Editing a nanobody against an acyl carrier protein

The nanobody covered a helical face and an adjoining loop of the acyl carrier protein from Streptomyces cellostaticus, a surface mixing hydrophobic and charged side chains. All structures and effects here came from computer prediction, not experiment.

Target: MSVDNVEQPCWDEKFDSVLRQILPELPAVTPEIWDRELRALGLNSVKMVELLLRLETAYGTTLFDDDLDHRHFSTPRTMWDFVARRVNLDAAK

Starting nanobody: QVQLQESGGGLVQAGGSLRLSCAASGRLQMYMGMGWFRQAPGKEREFVAAIRDKQDARKYVDSVKGRFTISRDNSKNTVYLEMNSLKPEDTAVYYCGAYHETQKWVNKYRYEHYWGQGTQVTVSS

Here is the predicted structure of the unmutated complex.
Amino acid sequence: MSVDNVEQPCWDEKFDSVLRQILPELPAVTPEIWDRELRALGLNSVKMVELLLRLETAYGTTLFDDDLDHRHFSTPRTMWDFVARRVNLDAAK
Amino acid sequence: QVQLQESGGGLVQAGGSLRLSCAASGRLQMYMGMGWFRQAPGKEREFVAAIRDKQDARKYVDSVKGRFTISRDNSKNTVYLEMNSLKPEDTAVYYCGAYHETQKWVNKYRYEHYWGQGTQVTVSS
Repeated sequence: MSVDNVEQPCWDEKFDSVLRQILPELPAVTPEIWDRELRALGLNSVKMVELLLRLETAYGTTLFDDDLDHRHFSTPRTMWDFVARRVNLDAAK
Repeated sequence: QVQLQESGGGLVQAGGSLRLSCAASGRLQMYMGMGWFRQAPGKEREFVAAIRDKQDARKYVDSVKGRFTISRDNSKNTVYLEMNSLKPEDTAVYYCGAYHETQKWVNKYRYEHYWGQGTQVTVSS
């Protein structure tokens, strides 16, 4: 039994589904996983591009942009925060 | 059933230029995006550049920004990588990749990756 039961991740089901399609061996989501380096979770350069493209399709937003600093996508949490921010900005327009 | 054919690789001196081409077959080559990846001996395949099917958004790995330009010609179903100011570190097999979404079932998305056979780029010092 874990002291921190498997909690709902900080991201929605759509993000979780895409992330697990790219990283199928991702462990059960716990707070420790949210801030883990994506590279340590198995996200290489090829998978990163695929992840961004799939997220763009899933949310109907632009993440694939030459002006973006990829350091914002270092962990699942920071990537989700960026996606959520982009979705909110698109909805305000 | 997408087939990708790379061309334009070769041997070039440092500081030189090459232009790679990737011709895609089929009517669906304007998918989510197409791009270039490279693999140097003993290393993982790494992202180089890609172009999105909508808005022509482009992305480059930092090490090639300002030197490489990705573009496409939709009338020929072809994506290009214009490589300038080449360095020995750019030596690799360059692969064209394409990402295609196929809706498989309600509420689920399926993605397919297609790769070309690769074209060798060798930059001599």

Numbering is sequential along each chain, not by an antibody scheme. Edited positions are always the binder's. Each candidate was made from and compared with the reference, the best design up to then.

1. The first candidate changed M to I at position 32 (CDR1), plus R to S at 52 and R to D at 58 (CDR2). M32 had touched target L53 and R54, R52 had salt-bridged target E56, and R58 had made a backbone hydrogen bond with target D66. This was predicted to impair binding. No reliable pose emerged, though removing two positive charges and adding an acid plausibly suited this acidic patch poorly.

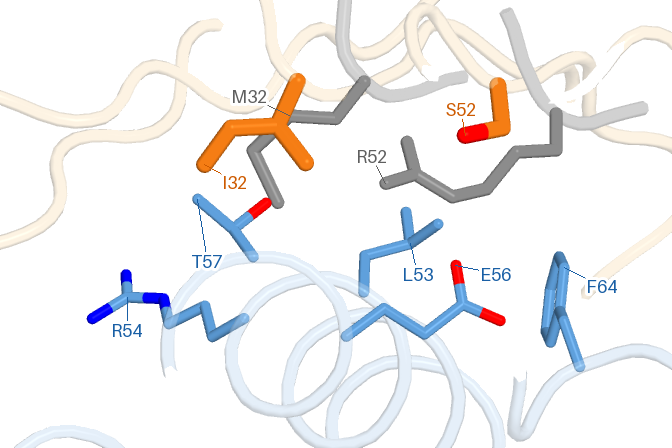
R to S at 52 and M to I at 32 near target L53, E56 and F64, with old side chains gray, new ones orange and target residues blue. In every panel, a dashed line is a polar contact in that particular model; the text counts only contacts that most of the models share.

2. In CDR3, Y became F at position 99 and H became L at 113. Y99 had rested on target V49, E50 and L53, while H113 had hydrogen-bonded to E50. The pair was predicted to improve binding and became the reference. F99 kept those neighbours, L113 only grazed the target, and binder Y60 gained a backbone hydrogen bond to target D66. Shedding the hydroxyl may have suited the greasy patch, but neither edit was tested alone.

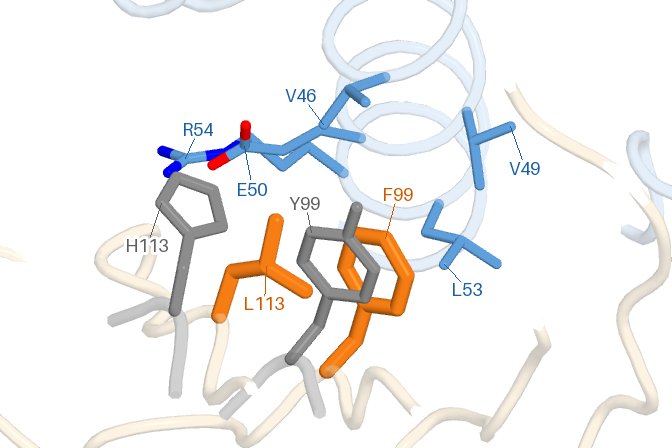
Y to F at 99 and H to L at 113 beside target V46, V49, E50 and L53.

3. Next came K to N at position 59 (CDR2) and F to E at 99. K59 had lain along target F64 to D66 and bonded to the L68 backbone; F99 had covered target V49, E50 and L53. Impaired binding was predicted. N59 bonded to the target D65 backbone, while E99 kept only L53. An acid among hydrophobic residues and near target E50 was the likelier culprit.

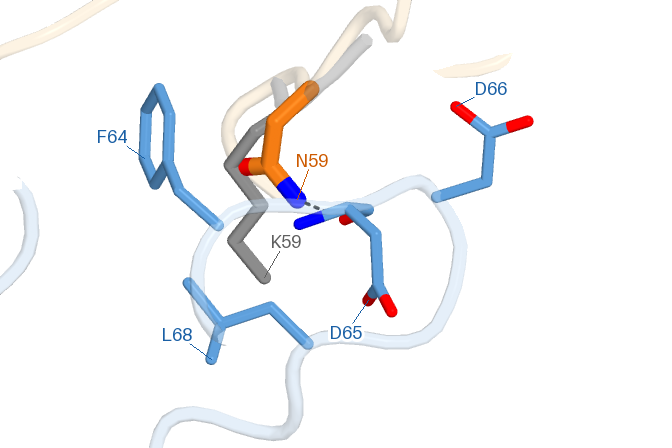
K to N at 59 with target F64, D65, D66 and L68.

4. This candidate changed G to A at position 33 (CDR1), R to K at 52 and Y to W at 111 (CDR3). G33 had lacked steady contacts, R52 had met target L53, E56 and F64, and Y111 target R54 and T57. Together they were predicted to improve binding, giving a new reference. A33 and W111 both reached target L53, K52 kept the E56 salt bridge, and binder K65 paired with target D66. Covering the leucine more fully may have helped.

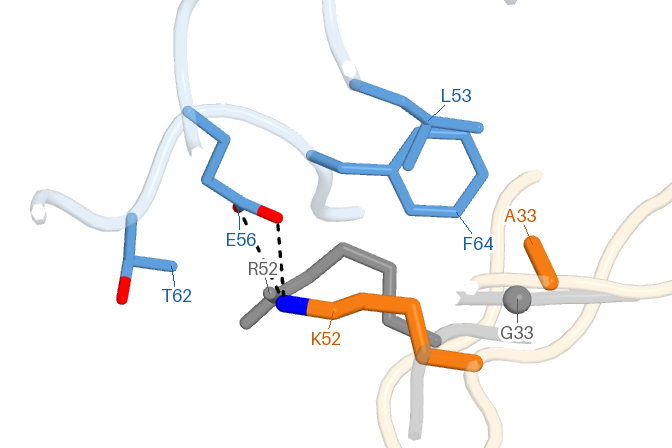
R to K at 52 and G to A at 33 near target L53, E56 and F64.

5. The edits were M to W at position 32, K to Y at 59 and W to Y at 111. M32 and W111 had touched target L53, and K59 target F64 and L68. The combination was predicted to impair binding severely. The pose shifted, Y111 left L53, and binder Y60 and K65 lost target D66. Two added rings may have been hard to accommodate.

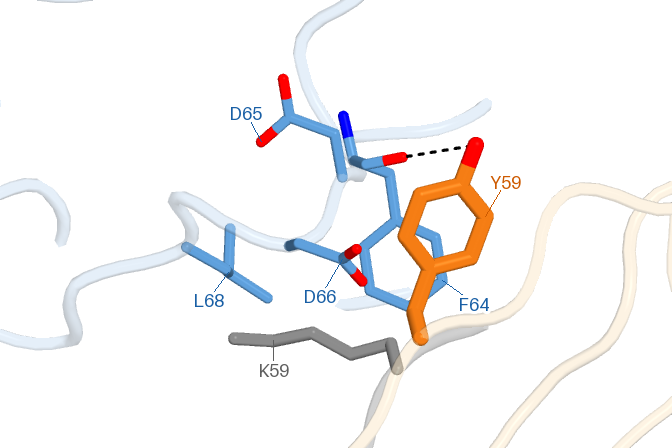
K to Y at 59 against target F64, D65, D66 and L68.

6. Here A became Q at position 33, R became L at 58 and K became L at 59. A33 had touched target L53, while R58 and K59 had hydrogen-bonded to the backbone of target D66 and L68. Predicted binding was greatly impaired. Q33 still met L53, but both bonds vanished, suggesting that two leucines served this polar loop poorly.

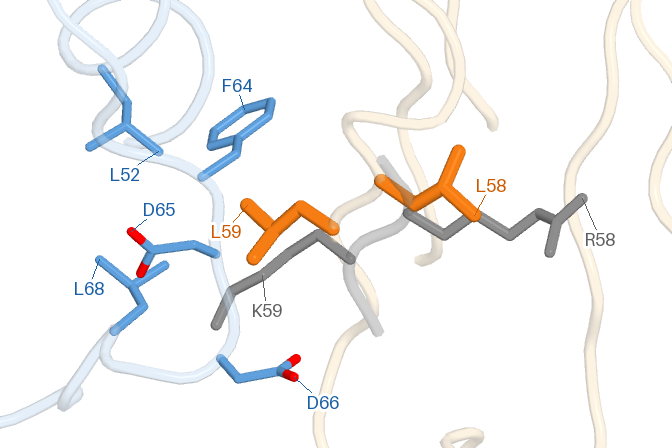
K to L at 59 and R to L at 58 by target F64, D66 and L68.

7. A to G at position 50 (CDR2) and K to G at 59 joined F to P at 99. A50 and K59 had flanked target F64, and F99 had covered target V49, E50 and L53. These edits were predicted to impair binding. The glycines scarcely reached F64 and P99 made no steady contact, so lost packing was a likely cause.

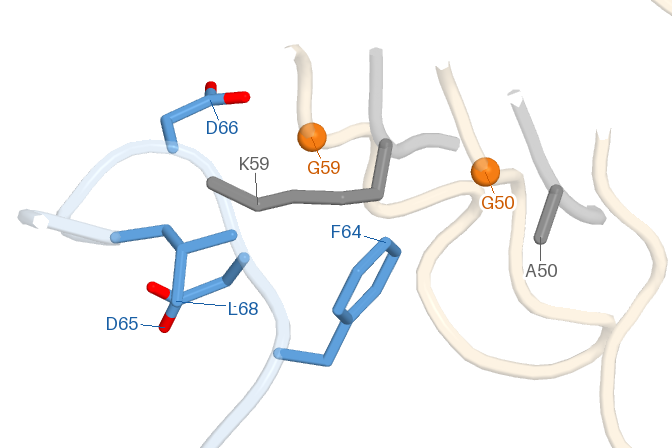
K to G at 59 and A to G at 50 around target F64 and L68.

8. This candidate carried A to L at position 33, E to N at 101 (CDR3) and W to F at 111. A33 had touched target L53, E101 had brushed target T57, and W111 had covered L53 and R54. Predicted binding was essentially unchanged, so the reference stayed. L33 added target V49 and F64, and N101 hydrogen-bonded to T57. F111 leaving L53 and weaker ties to target D66 perhaps offset those gains.

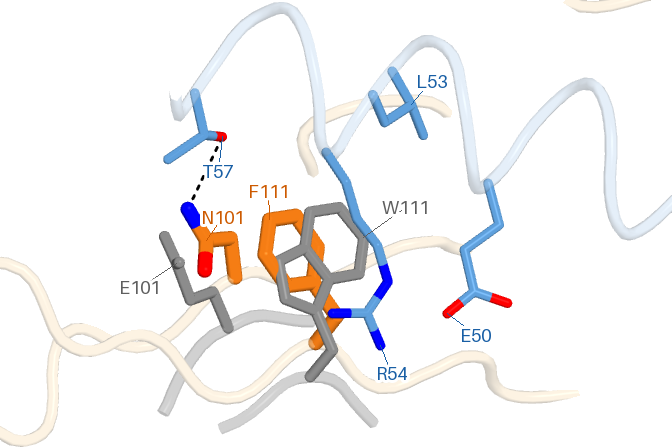
W to F at 111 and E to N at 101 near target L53, R54 and T57.

9. M to L at position 32 and R to T at 58 came with W to F at 111. M32 and W111 had contacted target L53, and R58 target D66. Little change in binding was predicted. L32 and F111 largely withdrew from L53, while binder E101 and Y109 engaged target T57, possibly compensating. T58 kept the backbone bond to D66, which evidently did not require arginine.

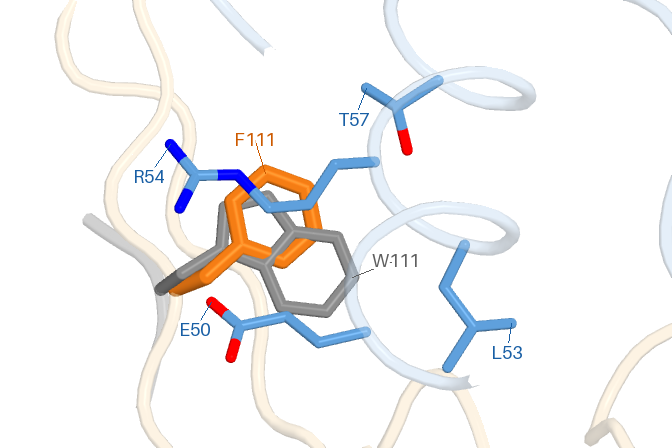
W to F at 111 beside target L53, R54 and T57.

10. R became L at position 58 and F became I at 99. R58 had bonded to target D66, and F99 had spanned target V49, E50 and L53. The prediction was for impaired binding. Both replacements made only glancing contact, suggesting that hydrophobicity at 99 was insufficient without the ring's reach.

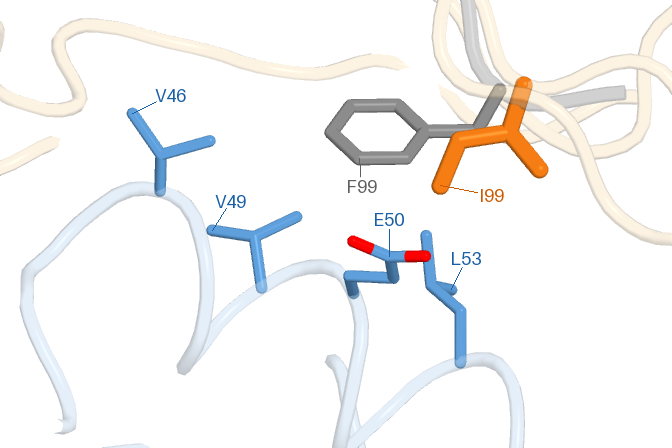
F to I at 99 facing target V49, E50 and L53.

11. A to L at position 33, which had touched target L53, was paired with R to T at 58, which had bonded to target D66. This was predicted to impair binding. L33 again added target V49 and F64, but binder positions 58, 60 and 65 all lost their bonds to D66. Both edits had appeared in neutral candidates, so their effects probably depended on context.

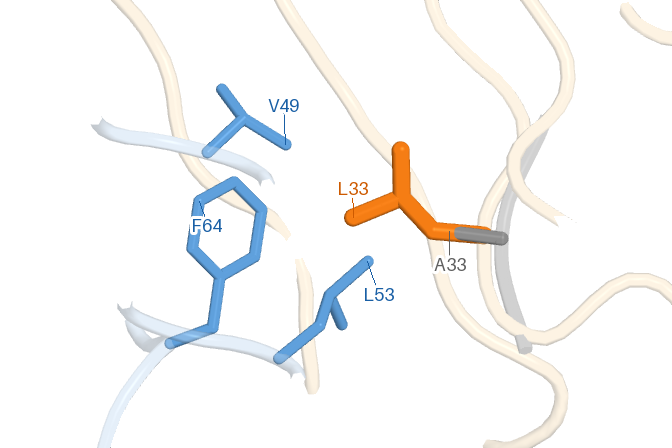
A to L at 33 among target V49, L53 and F64.

12. The edits were K to N at position 59, E to D at 101 and L to R at 113. K59 had engaged target F64 and L68, while E101 and L113 had skimmed target T57 and V46. Binding was predicted to stay about level. N59 hydrogen-bonded to target D65, L68 and H70, and R113 salt-bridged target E50. Binder Y60 and K65 lost target D66, perhaps cancelling the gains.

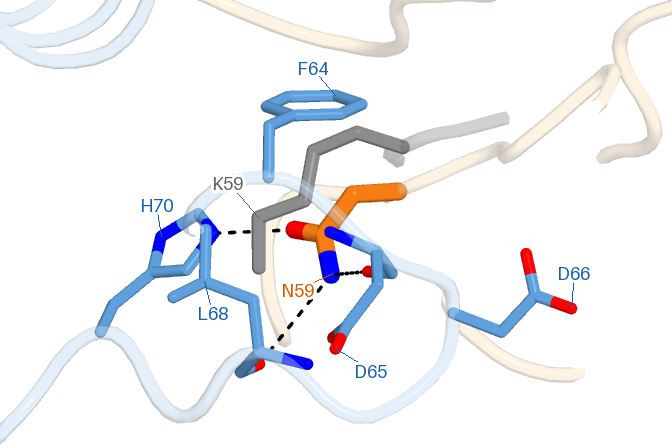
K to N at 59 with target F64, D65, L68 and H70.

13. This candidate combined M to I at position 34 (CDR1), K to N at 59 and E to Q at 101. M34 had lacked steady contacts, K59 had met target F64 and L68, and E101 had brushed target T57. It was predicted to improve binding and became the reference. N59 bonded to target H70 and the D65 backbone, Q101 settled against T57, and I34 stayed off the target. Removing an acid may have helped, but no edit could be credited separately.

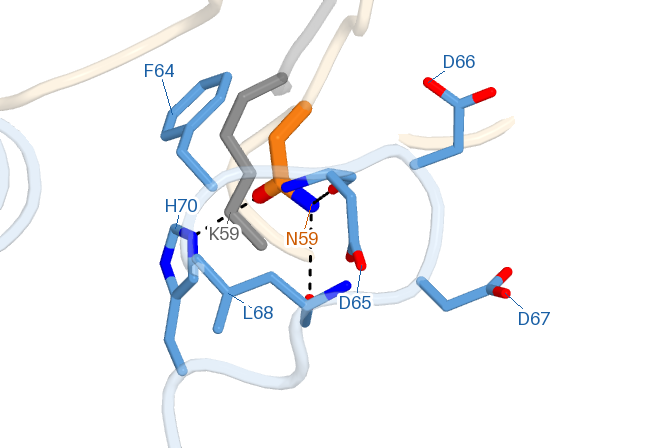
K to N at 59 near target F64, D65 and H70.

14. Within CDR2, A became N at position 50, R became K at 58 and N became V at 59. A50 had touched target F64, R58 target D66, and N59 target F64, D65 and H70. Predicted binding hardly moved. V59 lost the hydrogen bonds and K58 loosened, but N50 and V59 still met F64. Binder F47 joined them, possibly making up the difference.

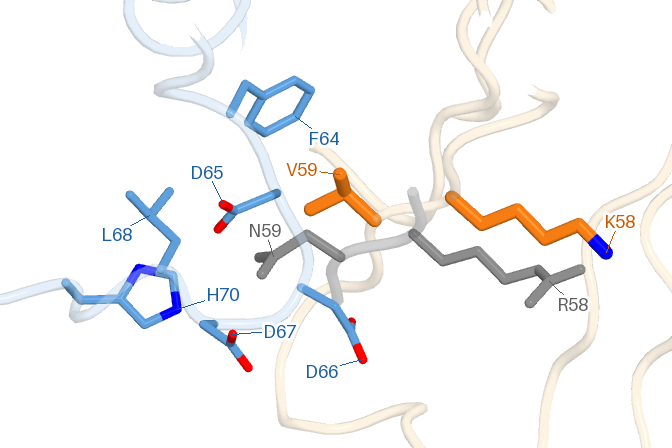
N to V at 59 and R to K at 58 along target F64, D65, D66 and H70.

15. R to A at position 58 accompanied F to W at 99. R58 had bonded to target D66, and F99 had lain across target V49, E50 and L53. The pair was predicted to impair binding sharply. A58 kept the backbone bond, while W99 lost E50. The larger ring may have fitted badly, though these modest contact changes hardly explained so large a drop.

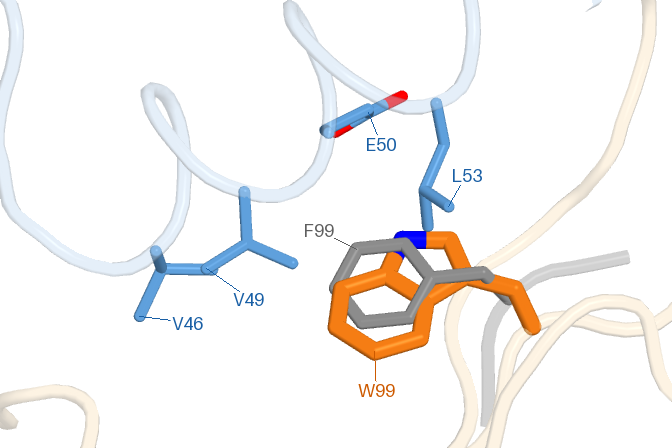
F to W at 99 over target V49, E50 and L53.

16. This candidate changed A to W at position 50, Q to D at 55 (CDR2) and R to K at 58. The old residues had respectively touched target F64, grazed T62 and bonded to D66. Binding was predicted to be impaired. W50 spread over target V49, L53 and F64, K58 kept its bond, and D55 lost contact. Crowding or the extra acid might have outweighed the added packing.

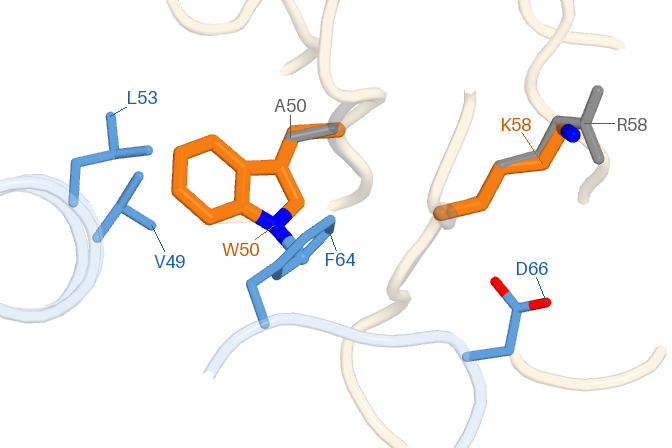
A to W at 50 and R to K at 58 with target V49, L53, F64 and D66.

17. K became Y at position 52 and N became V at 59. K52 had salt-bridged target E56 and bonded to the F64 backbone; N59 had bonded to target D65 and H70. A large impairment of binding was predicted. Y52 offered E56 only a neutral hydrogen bond, and V59 only nonpolar contact. Since V59 had been tolerated in candidate 14, losing the lysine was the likelier cause.

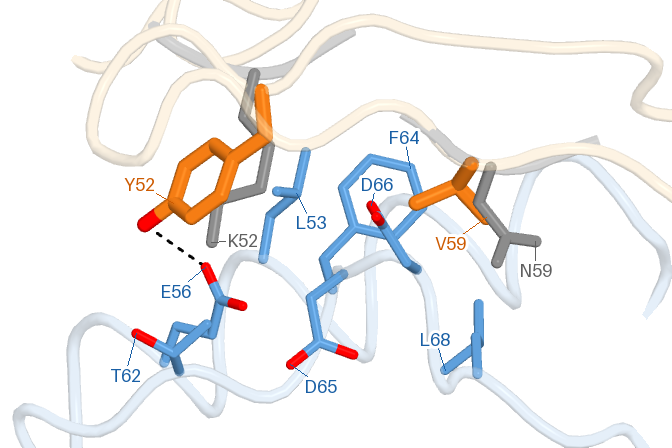
N to V at 59 and K to Y at 52 near target E56, F64 and D65.

18. The edits were A to K at position 50, R to N at 58 and L to F at 113. The old residues had respectively touched target F64, bonded to D66 and skimmed V46. They were predicted to impair binding heavily. No dependable pose was obtained, so contacts could not explain it, though burying a lysine beside target F64 could have been costly.

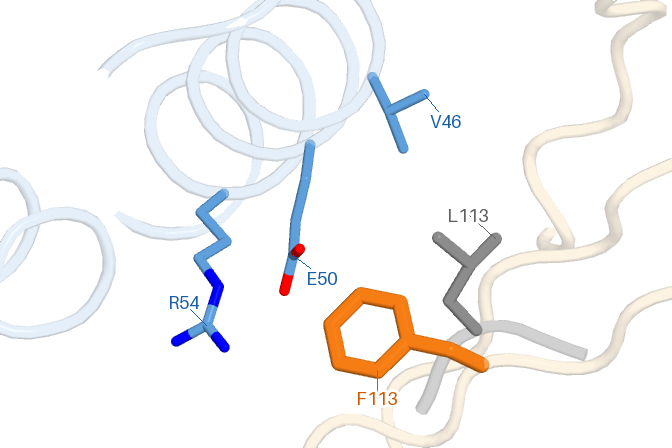
L to F at 113, overlaid on the reference pose, near target V46, E50 and R54.

Candidate 13 was the best overall, carrying the edits from candidates 2, 4 and 13. It was predicted to bind far better than the start, with a moderately confident interface.

Final nanobody: QVQLQESGGGLVQAGGSLRLSCAASGRLQMYMAIGWFRQAPGKEREFVAAIKDKQDARNYVDSVKGRFTISRDNSKNTVYLEMNSLKPEDTAVYYCGAFHQTQKWVNKYRWELYWGQGTQVTVSS

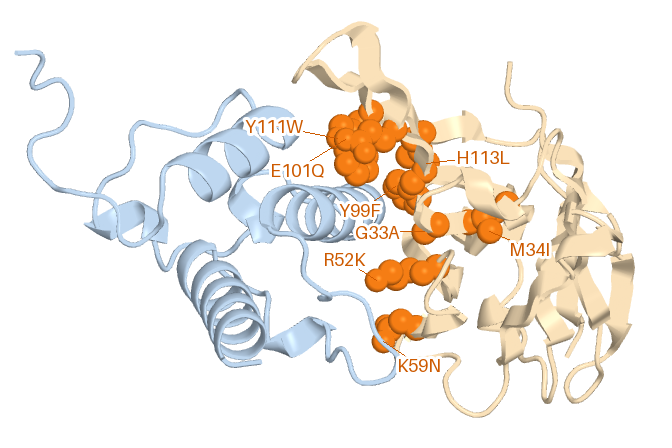
The final complex, with the target pale blue, the binder pale orange and changed side chains as orange spheres.

The predictions favored hydrophobic cover for target V46, V49, L53 and F64. Binder framework residues F37, F47 and W115 supplied part of it, alongside small residues at 33 and 50, phenylalanine at 99 and tryptophan at 111 (where phenylalanine was tolerated). At the polar rim they favored a positive side chain at binder 52 facing target E56, a backbone bond from 58 to target D66, and neutral amides at 59 and 101 against target D65, H70 and T57.

They disfavored candidates that replaced binder F99, removed the charge at 52, put leucine at 58, or placed tryptophan or lysine at 50. Extra contacts alone did not ensure better predicted binding, and because edits always came in groups, these preferences remain inferences.